# Side-chain replacements in a minibinder against a putative cupin domain

The starting design was a 90-residue minibinder that lay with its fourth helix across the strands of the target, a putative cupin domain-containing protein from a viral metagenome. All structures and binding effects described here were predicted by computation, not measured in a laboratory.

Target sequence: MKFEKIHEDNRGEIYLVLDALREGRELTLFTTRNGYARGGCIHRKSGESCVVIKGEIKYWIGDNTPIIMSRGDTCYIEAGVPHYFVALTDETVVMEWGALPEEKKEKYPPSRFIVDIINKRRSGIR

Starting binder sequence: QKRKIVLTLSDGSTLEFESEEELQDYVDALIKAGDVEALEQLREAIEATGFVDRFAEAMSEDADEDEKELIIFLTIIWAILSVAIKRLRQ

Modelled complex:
Amino acid sequence: MKFEKIHEDNRGEIYLVLDALREGRELTLFTTRNGYARGGCIHRKSGESCVVIKGEIKYWIGDNTPIIMSRGDTCYIEAGVPHYFVALTDETVVMEWGALPEEKKEKYPPSRFIVDIINKRRSGIR
Amino acid sequence: QKRKIVLTLSDGSTLEFESEEELQDYVDALIKAGDVEALEQLREAIEATGFVDRFAEAMSEDADEDEKELIIFLTIIWAILSVAIKRLRQ
């Protein structure tokens, strides 16, 4: 198993974990501070599992009514479905996996725009 | 590398794994058998390690690398168990 911090900013950290799953899938761990957003992307060919490890989030998945997820709650995001979440607690840890390693995440402009606005307003940058 | 993992179940008994791979084998066997009760007992035993409370310290720059790997591994197994339990109860 290999793990590394691939990104860090005022929202928290992103960790990539490799060789943890026998199917060769990549795992991503997100730490996110209260009020910040993650996502605004899609996976066109593969879906992914999501689990809240710590804290609470609100998750917008496709056109569905957003759901509140607490520690131990899970969801599955179908291929081609845009998604983003906002952290509702001071420290959140979320894990996502199941996307194929060779499939690049594609930004989805409507959701990405929302994510960027939320993060800009939360950080106090206009 | 090979790290012995000892988990204490809610009934006070213990499970001992000689490696991360052995624990993964156990998880895979429970999922294949559809043994939701054993999966839940295992998830509770992993929670009892306190891995969530240890996460921030384990990710720090000064953290022991063996501790960091263990905490990340337990987090992953716990998450896999959570998904498996939900799917089997549907």
């Amino acid at each position: 198993m290999k793990f590394e911090k691939i990104h860090e900013d005022n929202r928290g950290e992103i960790y990539l974990v490799l060789d943890a799953l026998r199917e060769g899938r990549e795992l991503t761990l997100f730490t996110t501070r209260n009020g910040y957003a993650r996502g605004g992307c899609i996976h066109r060919k593969s879906g992914e599992s999501c689990v809240v490890i710590k804290g609470e989030i609100k998750y917008w998945i496709g056109d569905n009514t957003p759901i509140i997820m607490s520690r131990g709650d899970t969801c599955y995001i179908e291929a081609g479905v845009p998604h983003y979440f906002v952290a509702l607690t001071d420290e959140t840890v979320v894990m996502e996996w199941g996307a194929l390693p060779e499939e690049k995440k594609e930004k989805y402009p409507p959701s990405r725009f929302i994510v960027d606005i939320i993060n800009k307003r939360r950080s106090g940058i206009r | 590398q090979k790290r012995k993992i000892v988990l204490t179940l809610s009934d006070g008994s213990t499970l001992e794994f000689e490696s991360e791979e052995e624990l993964q084998d156990y998880v895979d066997a429970l999922i294949k058998a559809g043994d939701v009760e054993a999966l839940e007992q295992l998830r509770e035993a992993i929670e009892a390690t306190g891995f969530v409370d240890r996460f921030a310290e384990a990710m720090s720059e000064d953290a022991d690398e063996d501790e960091k790997e263990l905490i990340i591994f337990l987090t992953i197994i716990w998450a896999i168990l959570s998904v498996a339990i939900k799917r089997l109860r549907q």

Along binder helix 4, Ile72, Thr75, Ile76, Ala79 and Val83 covered a largely hydrophobic target surface that included Phe3, Val17, Leu27, Val51, Ile53, Met95 and Trp97. On the same helix, Trp78 rested against target Ile53, Arg71 and Gly72, and Lys86 hydrogen-bonded to target Thr74. Helix 3 brought Phe55 against target Leu29 and Val93, and Met59 against target Tyr15. From helix 1, Asp25 and Asp28 formed salt bridges with target Arg22.

Each trial made one or more replacements in the best design so far and was compared with it.

## Trial 1: Trp78Phe

Trp78Phe, in binder helix 4, had a positive predicted effect and was carried forward. Phenylalanine kept the tryptophan's contacts with target Ile53, Arg71 and Gly72, and binder Ser82 now reached Gly72 as well. A flat ring can lie against both an aliphatic side chain and the backbone exposed at a glycine. The smaller ring may have fitted this patch more closely.

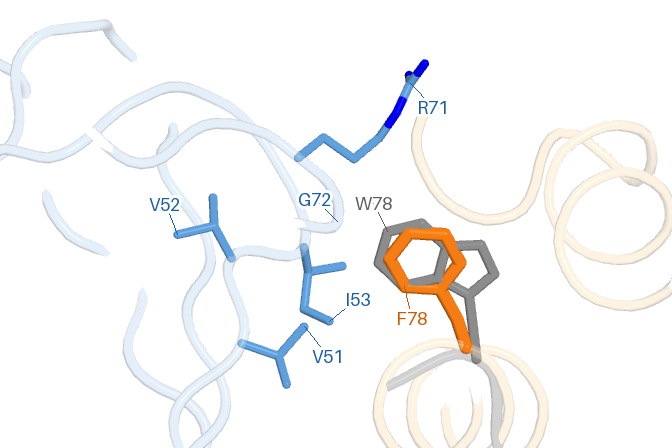
Trp78Phe near target Ile53, Arg71 and Gly72, with the old side chain in gray, the new one in orange and target residues in blue. Here and below, any dashes link polar atoms that lie close in one sampled model; some don't hold up in repeat predictions, and the text doesn't count them.

## Trial 2: Gln24Met/Glu47Asp/Lys68Arg

The predicted effect of Gln24Met/Glu47Asp/Lys68Arg was neutral, and the set was not kept. In helix 1, Met24 leaned on target Arg22, whereas the glutamine had touched Leu21. Asp47 in helix 2 preserved the salt bridge to target Arg71, and Arg68 in helix 4 stayed against target Phe3. Both retained the charge of the residues they replaced, consistent with the lack of change.

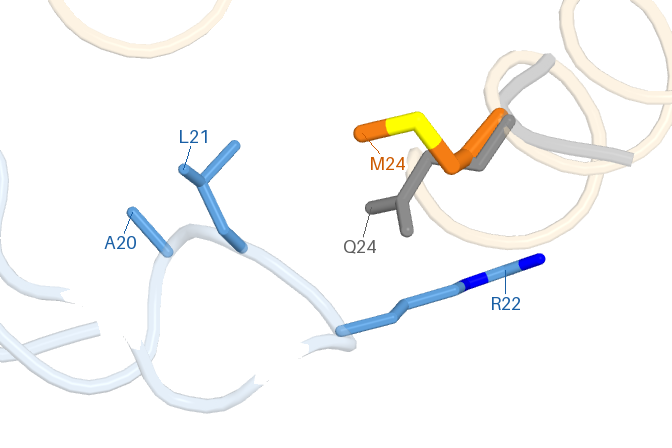
Gln24Met beside target Ala20, Leu21 and Arg22.

## Trial 3: Val6Thr/Phe51Ala/Ala79Gly

Val6Thr/Phe51Ala/Ala79Gly made no appreciable difference to the prediction and was set aside. Position 6, in the binder's first strand, made no lasting contact with either side chain. Ala51 in helix 3 gave up the phenylalanine's contact with target Ile53, and Gly79 in helix 4 only grazed target Val51 and Trp97, which the alanine had rested on. Binder Val52 shifted from target Lys54 to Ile53, while binder Asp53 gained a backbone hydrogen bond to Lys54. These adjustments may have offset the losses.

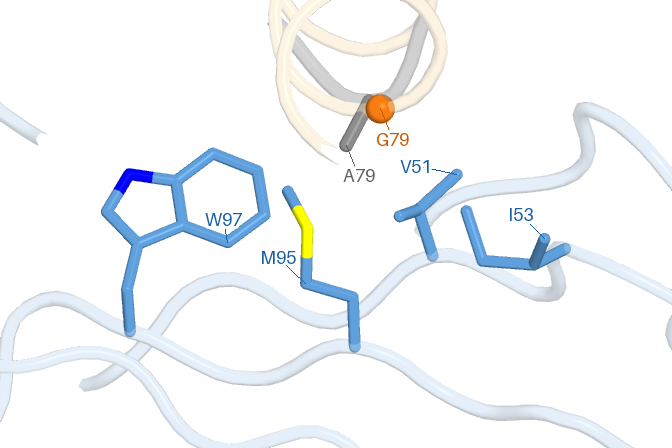
Ala79Gly facing target Val51, Ile53, Met95 and Trp97.

## Trial 4: Glu47Asp/Ile72Lys/Val83Ile

For Glu47Asp/Ile72Lys/Val83Ile the predicted effect was negative, and the variant was dropped. Asp47 still paired with target Arg71, and Ile83 added target Val51 to the valine's contacts with Thr74 and Trp97. Lys72 kept only target Phe3 from the isoleucine's pocket of Met1, Phe3 and Val17, and binder Ile76 moved from target Leu21 and Leu27 toward Met1 and Phe3. A charge in a nonpolar pocket is generally costly, but the lysine was not tested alone.

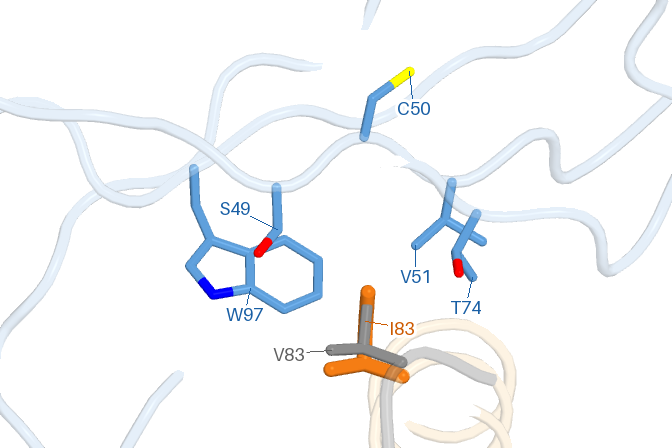
Val83Ile near target Val51, Thr74 and Trp97.

## Trial 5: Ile72Leu

Ile72Leu was neutral in its predicted effect, so isoleucine stayed. Leucine met the same target residues, Met1, Phe3 and Val17. The pocket apparently accepted either branching pattern in a hydrophobic side chain of this size.

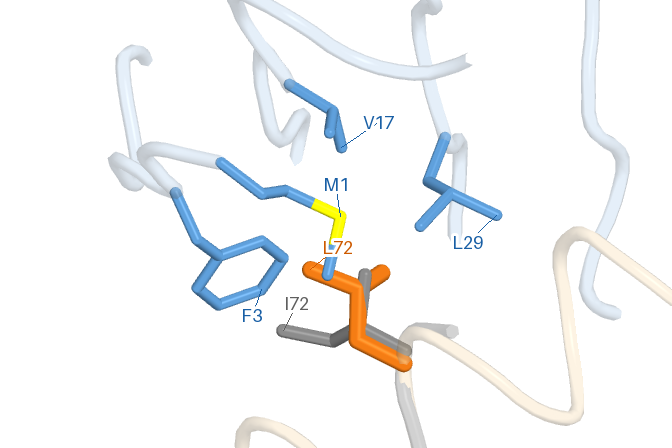
Ile72Leu among target Met1, Phe3, Val17 and Leu29.

## Trial 6: Gln24Met

On its own, Gln24Met left the prediction essentially unchanged and was not adopted. The glutamine's contact with target Leu21 gave way to a faint one with Ala20. Binder Met59 also lost target Phe3, and binder Ile76 lost Leu21, without evident cost.

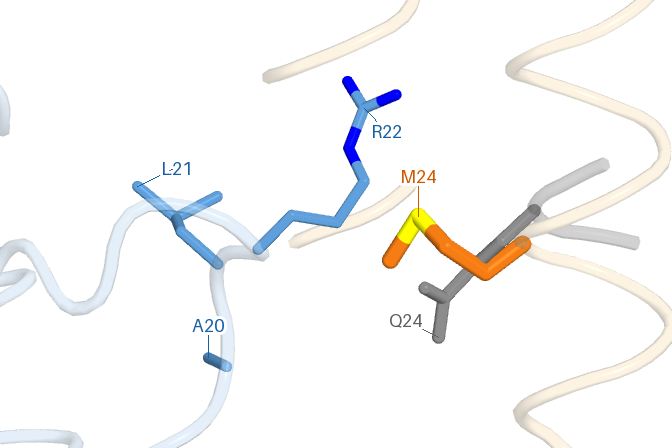
Gln24Met next to target Ala20, Leu21 and Arg22.

## Trial 7: Gln24Phe

A neutral predicted effect also followed Gln24Phe, which was not kept. The ring lay against target Arg22 rather than Leu21, and binder Ile76 again left Leu21. Amide, thioether and aromatic side chains fared alike, suggesting that this position beside a target loop demanded little.

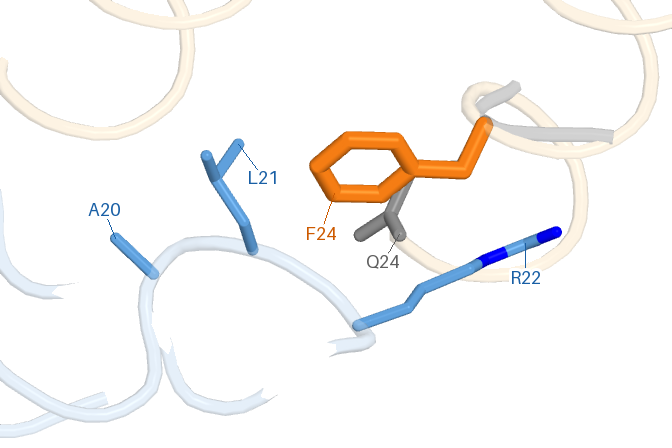
Gln24Phe alongside target Ala20, Leu21 and Arg22.

## Trial 8: Phe78Met

The predicted effect of Phe78Met was strongly negative, and phenylalanine was retained. Methionine merely brushed target Ile53 and lost Arg71 and Gly72. New contacts from binder Phe55 to target Thr31 and from binder Lys86 to target Thr74 did not compensate. Hydrophobicity alone seemed insufficient at position 78, probably because a flexible chain lacks the broad, rigid face of a ring.

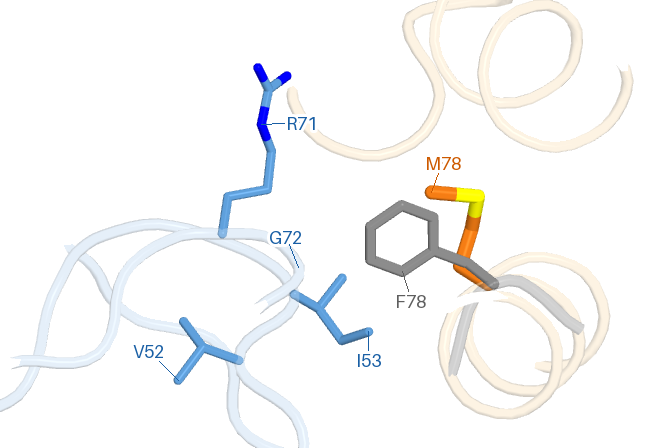
Phe78Met near target Ile53, Arg71 and Gly72.

## Trial 9: Gln24Met/Lys68Arg/Thr75Val

Gln24Met/Lys68Arg/Thr75Val produced a positive predicted effect and became the best design so far. Met24 moved from target Leu21 to Arg22, Arg68 remained on target Phe3, and Val75 in helix 4 kept the threonine's contact with target Ile53. Binder Phe55 gained target Thr31 and binder Ala79 gained target Met95, while binder Ile76 and Ile80 released Leu21.

Valine has nearly the shape of threonine, with a methyl in place of the hydroxyl, which should suit a nonpolar neighbor such as Ile53. The other two replacements had appeared in neutral variants, but Thr75Val was not tested alone, so the gain could be assigned only to the set.

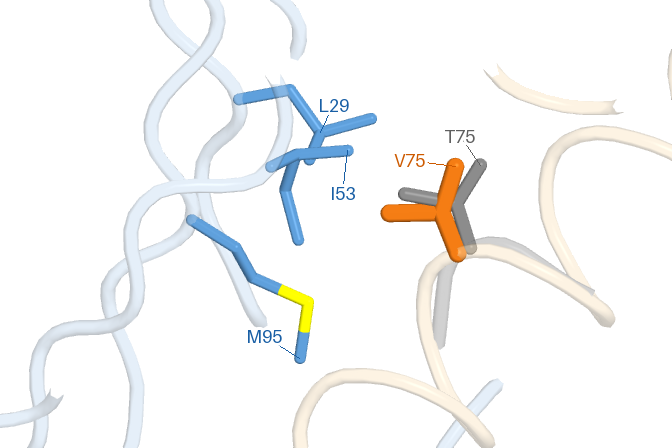
Thr75Val facing target Leu29, Ile53 and Met95.

## Trial 10: Met59Phe/Ile76Met/Phe78Lys

Met59Phe/Ile76Met/Phe78Lys had a strongly negative predicted effect and was discarded. The variant could not be placed reliably on the target, so its contacts were unknown. Previously, Met59 had touched target Phe3 and Tyr15, Ile76 had touched Leu27 and Met95, and Phe78 had covered Ile53, Arg71 and Gly72. Exchanging that ring for a positive charge near Arg71 was plausibly harmful, although the replacements could not be separated.

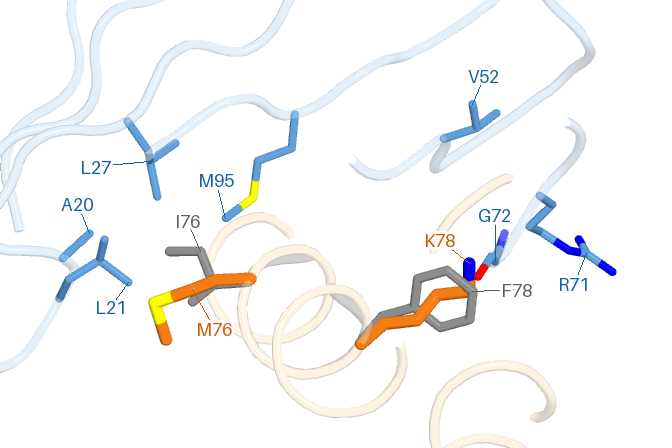
Ile76Met and Phe78Lys laid onto the earlier design's pose, near target Leu27, Arg71, Gly72 and Met95.

## Trial 11: Asp64Pro

With Asp64Pro the predicted effect was negligible, and aspartate was kept. Neither residue engaged the target consistently from this binder loop. Proline can stiffen a loop, but no benefit of that kind emerged.

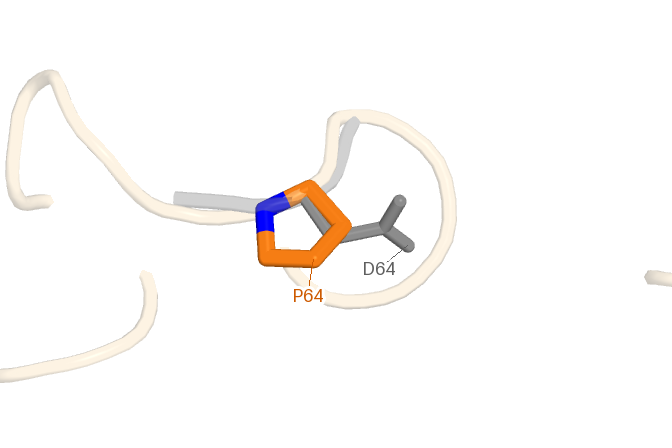
Asp64Pro, with no target residue close enough to be drawn.

## Trial 12: Glu47Asp

Glu47Asp alone was predicted to be neutral and was not carried forward. Although shorter by a methylene group, aspartate still formed the salt bridge with target Arg71. Either acid appeared able to reach this flexible partner.

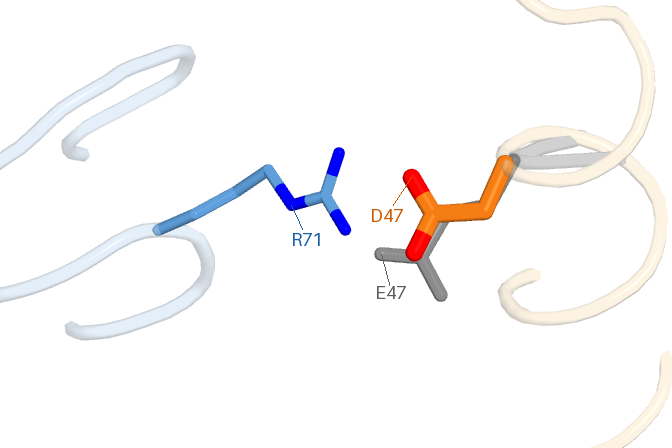
Glu47Asp opposite target Arg71.

## Trial 13: Arg68Leu/Ile72Leu/Phe73Leu

A strongly negative predicted effect ruled out Arg68Leu/Ile72Leu/Phe73Leu. All lay in helix 4. Leu68 still touched target Phe3, and Leu73, like the phenylalanine, only skimmed target Met1. Leu72 kept Phe3 but lost Met1 and Val17. Elsewhere, binder Met24 left target Arg22 and binder Ala79 left target Met95. Since Ile72Leu alone had been neutral in an earlier design, the damage probably involved the other replacements or the combination. The contacts did not clearly explain its size.

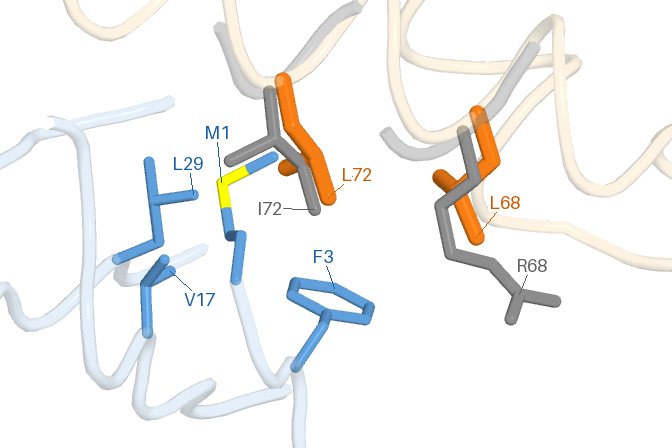
Ile72Leu and Arg68Leu near target Met1, Phe3 and Val17.

## Trial 14: Phe78Gln

Phe78Gln was strongly negative in its predicted effect and was not retained. Glutamine held none of the ring's contacts with target Ile53, Arg71 and Gly72. Binder Phe51, Ile76 and Ser82 also lost target Ile53, Leu27 and Gly72, respectively, despite some gains elsewhere. Together with the methionine result, this suggested that the ring both covered its own patch and helped seat the surrounding interface.

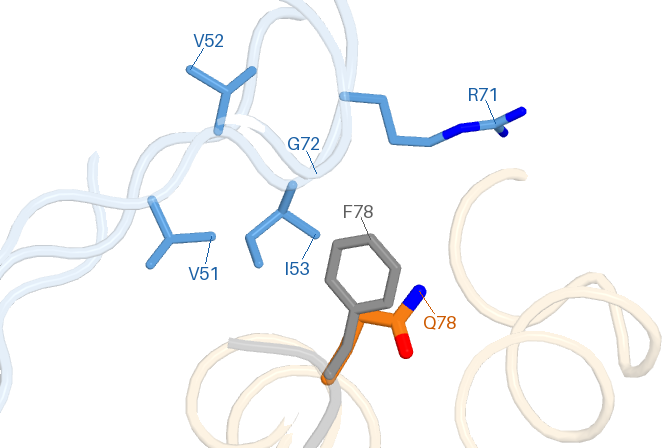
Phe78Gln beside target Ile53, Arg71 and Gly72.

## Trial 15: Phe51Met

The predicted effect of Phe51Met was negative, so phenylalanine stayed. Methionine did not maintain the contact with target Ile53. Binder Val52, Ile72 and Ser82 lost target Lys54, Val17 and Gly72, respectively, while binder Asp53 gained polar bonds to Lys54 and Arg71. Losing the ring was not a complete explanation, because alanine had been tolerated here alongside other replacements in trial 3. The cost may have depended on how the rest of the binder resettled.

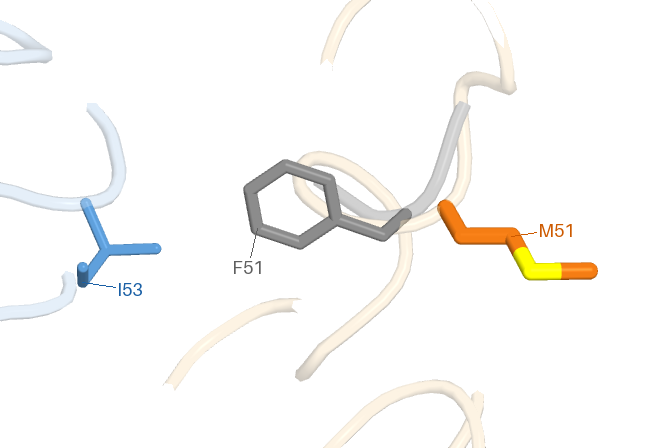
Phe51Met near target Ile53.

## Trial 16: Lys86Met

Lys86Met gave a negative predicted effect and was dropped. Near the end of helix 4, lysine had donated a hydrogen bond to the backbone of target Thr74. Methionine is similar in length but has no side-chain donor, and it made only glancing contact. The lost bond was the likely cause.

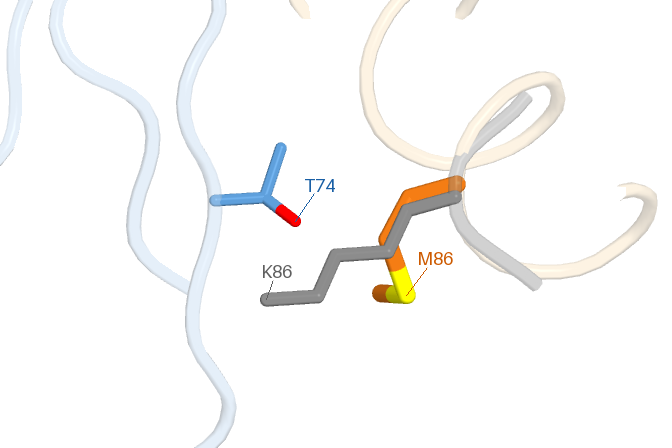
Lys86Met next to target Thr74.

## Trial 17: Ala38Gly/Val75Thr/Phe78Tyr

For Ala38Gly/Val75Thr/Phe78Tyr the predicted effect was negative, leaving the best design so far in place. Position 38 in helix 2 stayed clear of the target, though glycine tends to destabilize helices. Thr75 kept target Ile53 and added Met95. Tyr78 preserved the ring's contacts with Ile53, Arg71 and Gly72, but binder Ser82 lost Gly72. The added hydroxyls or a weakened helix could each have contributed, and the contacts did not distinguish them.

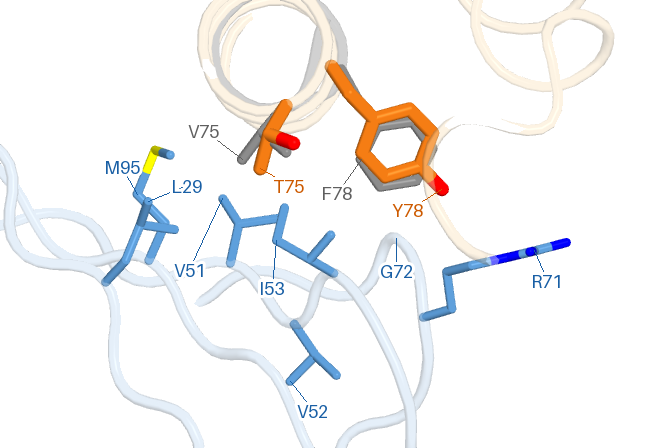
Phe78Tyr and Val75Thr near target Ile53, Arg71, Gly72 and Met95.

## Trial 18: Val52Glu/Arg68Lys/Phe78Tyr

Val52Glu/Arg68Lys/Phe78Tyr had a negative predicted effect and was set aside. In helix 3, Glu52 kept the valine's contact with target Lys54, reached Ile53 and formed a salt bridge with Arg71. Binder Asp53 also paired with Lys54, and Lys68 stayed on target Phe3. Tyr78 held Arg71 and Gly72 but lost Ile53. The added salt bridges thus brought no net benefit. Tyrosine was common to this trial and the previous one, but was never examined alone.

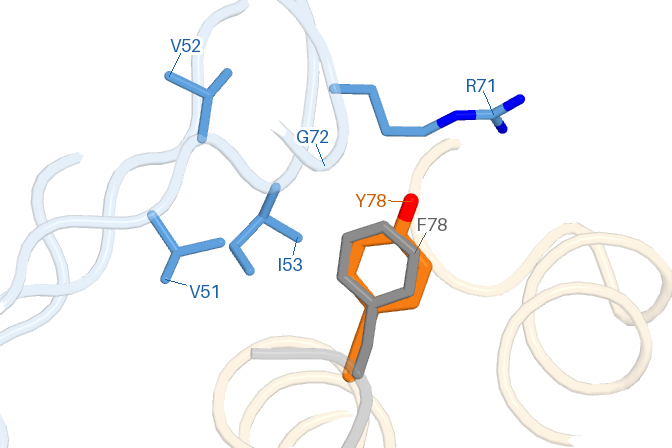
Phe78Tyr facing target Ile53, Arg71 and Gly72.

## Trial 19: Val75Gln

The predicted effect of Val75Gln was strongly negative, and valine was kept. Glutamine still touched target Ile53, but binder Ile72, Ala79 and Ser82 lost target Val17, Met95 and Gly72, respectively. A longer, polar side chain probably kept helix 4 from settling onto the hydrophobic strands, where compact valine and threonine had both fitted.

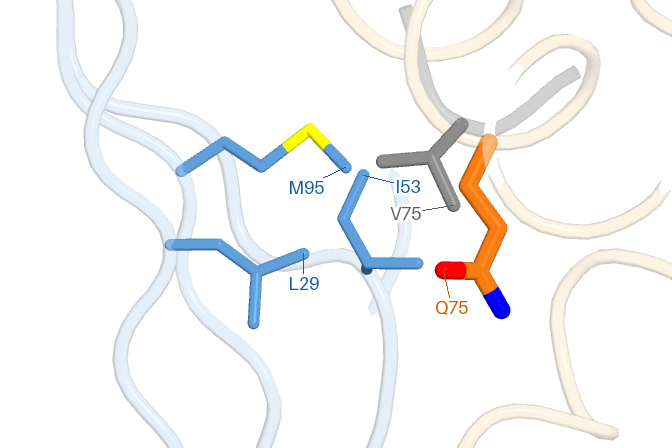
Val75Gln among target Leu29, Ile53 and Met95.

## Final design

The best design overall came from trial 9 and carried Gln24Met/Lys68Arg/Thr75Val/Trp78Phe. Its predicted effect relative to the start was positive, and its interface was modelled with confidence.

Final binder sequence: QKRKIVLTLSDGSTLEFESEEELMDYVDALIKAGDVEALEQLREAIEATGFVDRFAEAMSEDADEDERELIIFLVIIFAILSVAIKRLRQ

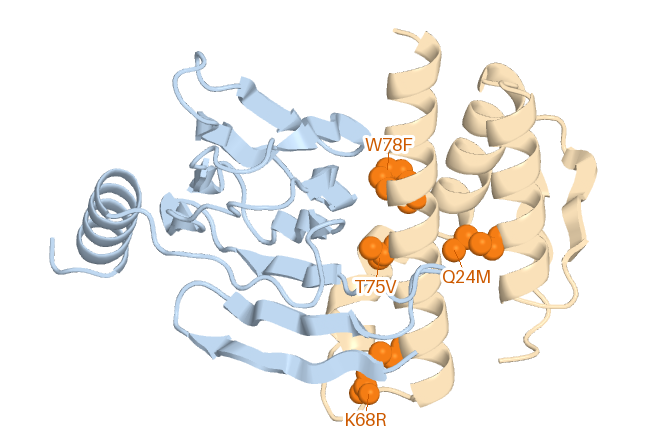
The whole final complex, with the target in pale blue, the binder in pale orange and side chains that differ from the start as orange spheres.

## What the predictions favored

The predictions favored a helix presenting a nonpolar face to the target's strands. Binder position 78 was best served by phenylalanine over target Ile53, Arg71 and Gly72, and position 75 by a compact side chain, valine in the best design, against Ile53. Position 72 accepted isoleucine or leucine beside target Met1, Phe3 and Val17. Binder Ile76, Ala79, Val83, Phe55 and Met59 completed the hydrophobic surface, although none was varied alone. Phenylalanine was preferred to methionine at position 51.

Around this surface, the predictions favored a hydrogen-bond donor at binder position 86 for the backbone of target Thr74. Either acid at position 47 paired with target Arg71, and the untested Asp25 and Asp28 paired with target Arg22. Positions 24 and 64 tolerated the replacements tried.

The clearest things to avoid were a flexible, nonaromatic side chain at 78, a long polar one at 75 and removal of the donor at 86. Lysine at 72 and tyrosine at 78 were also suspect, though only on evidence from combined replacements.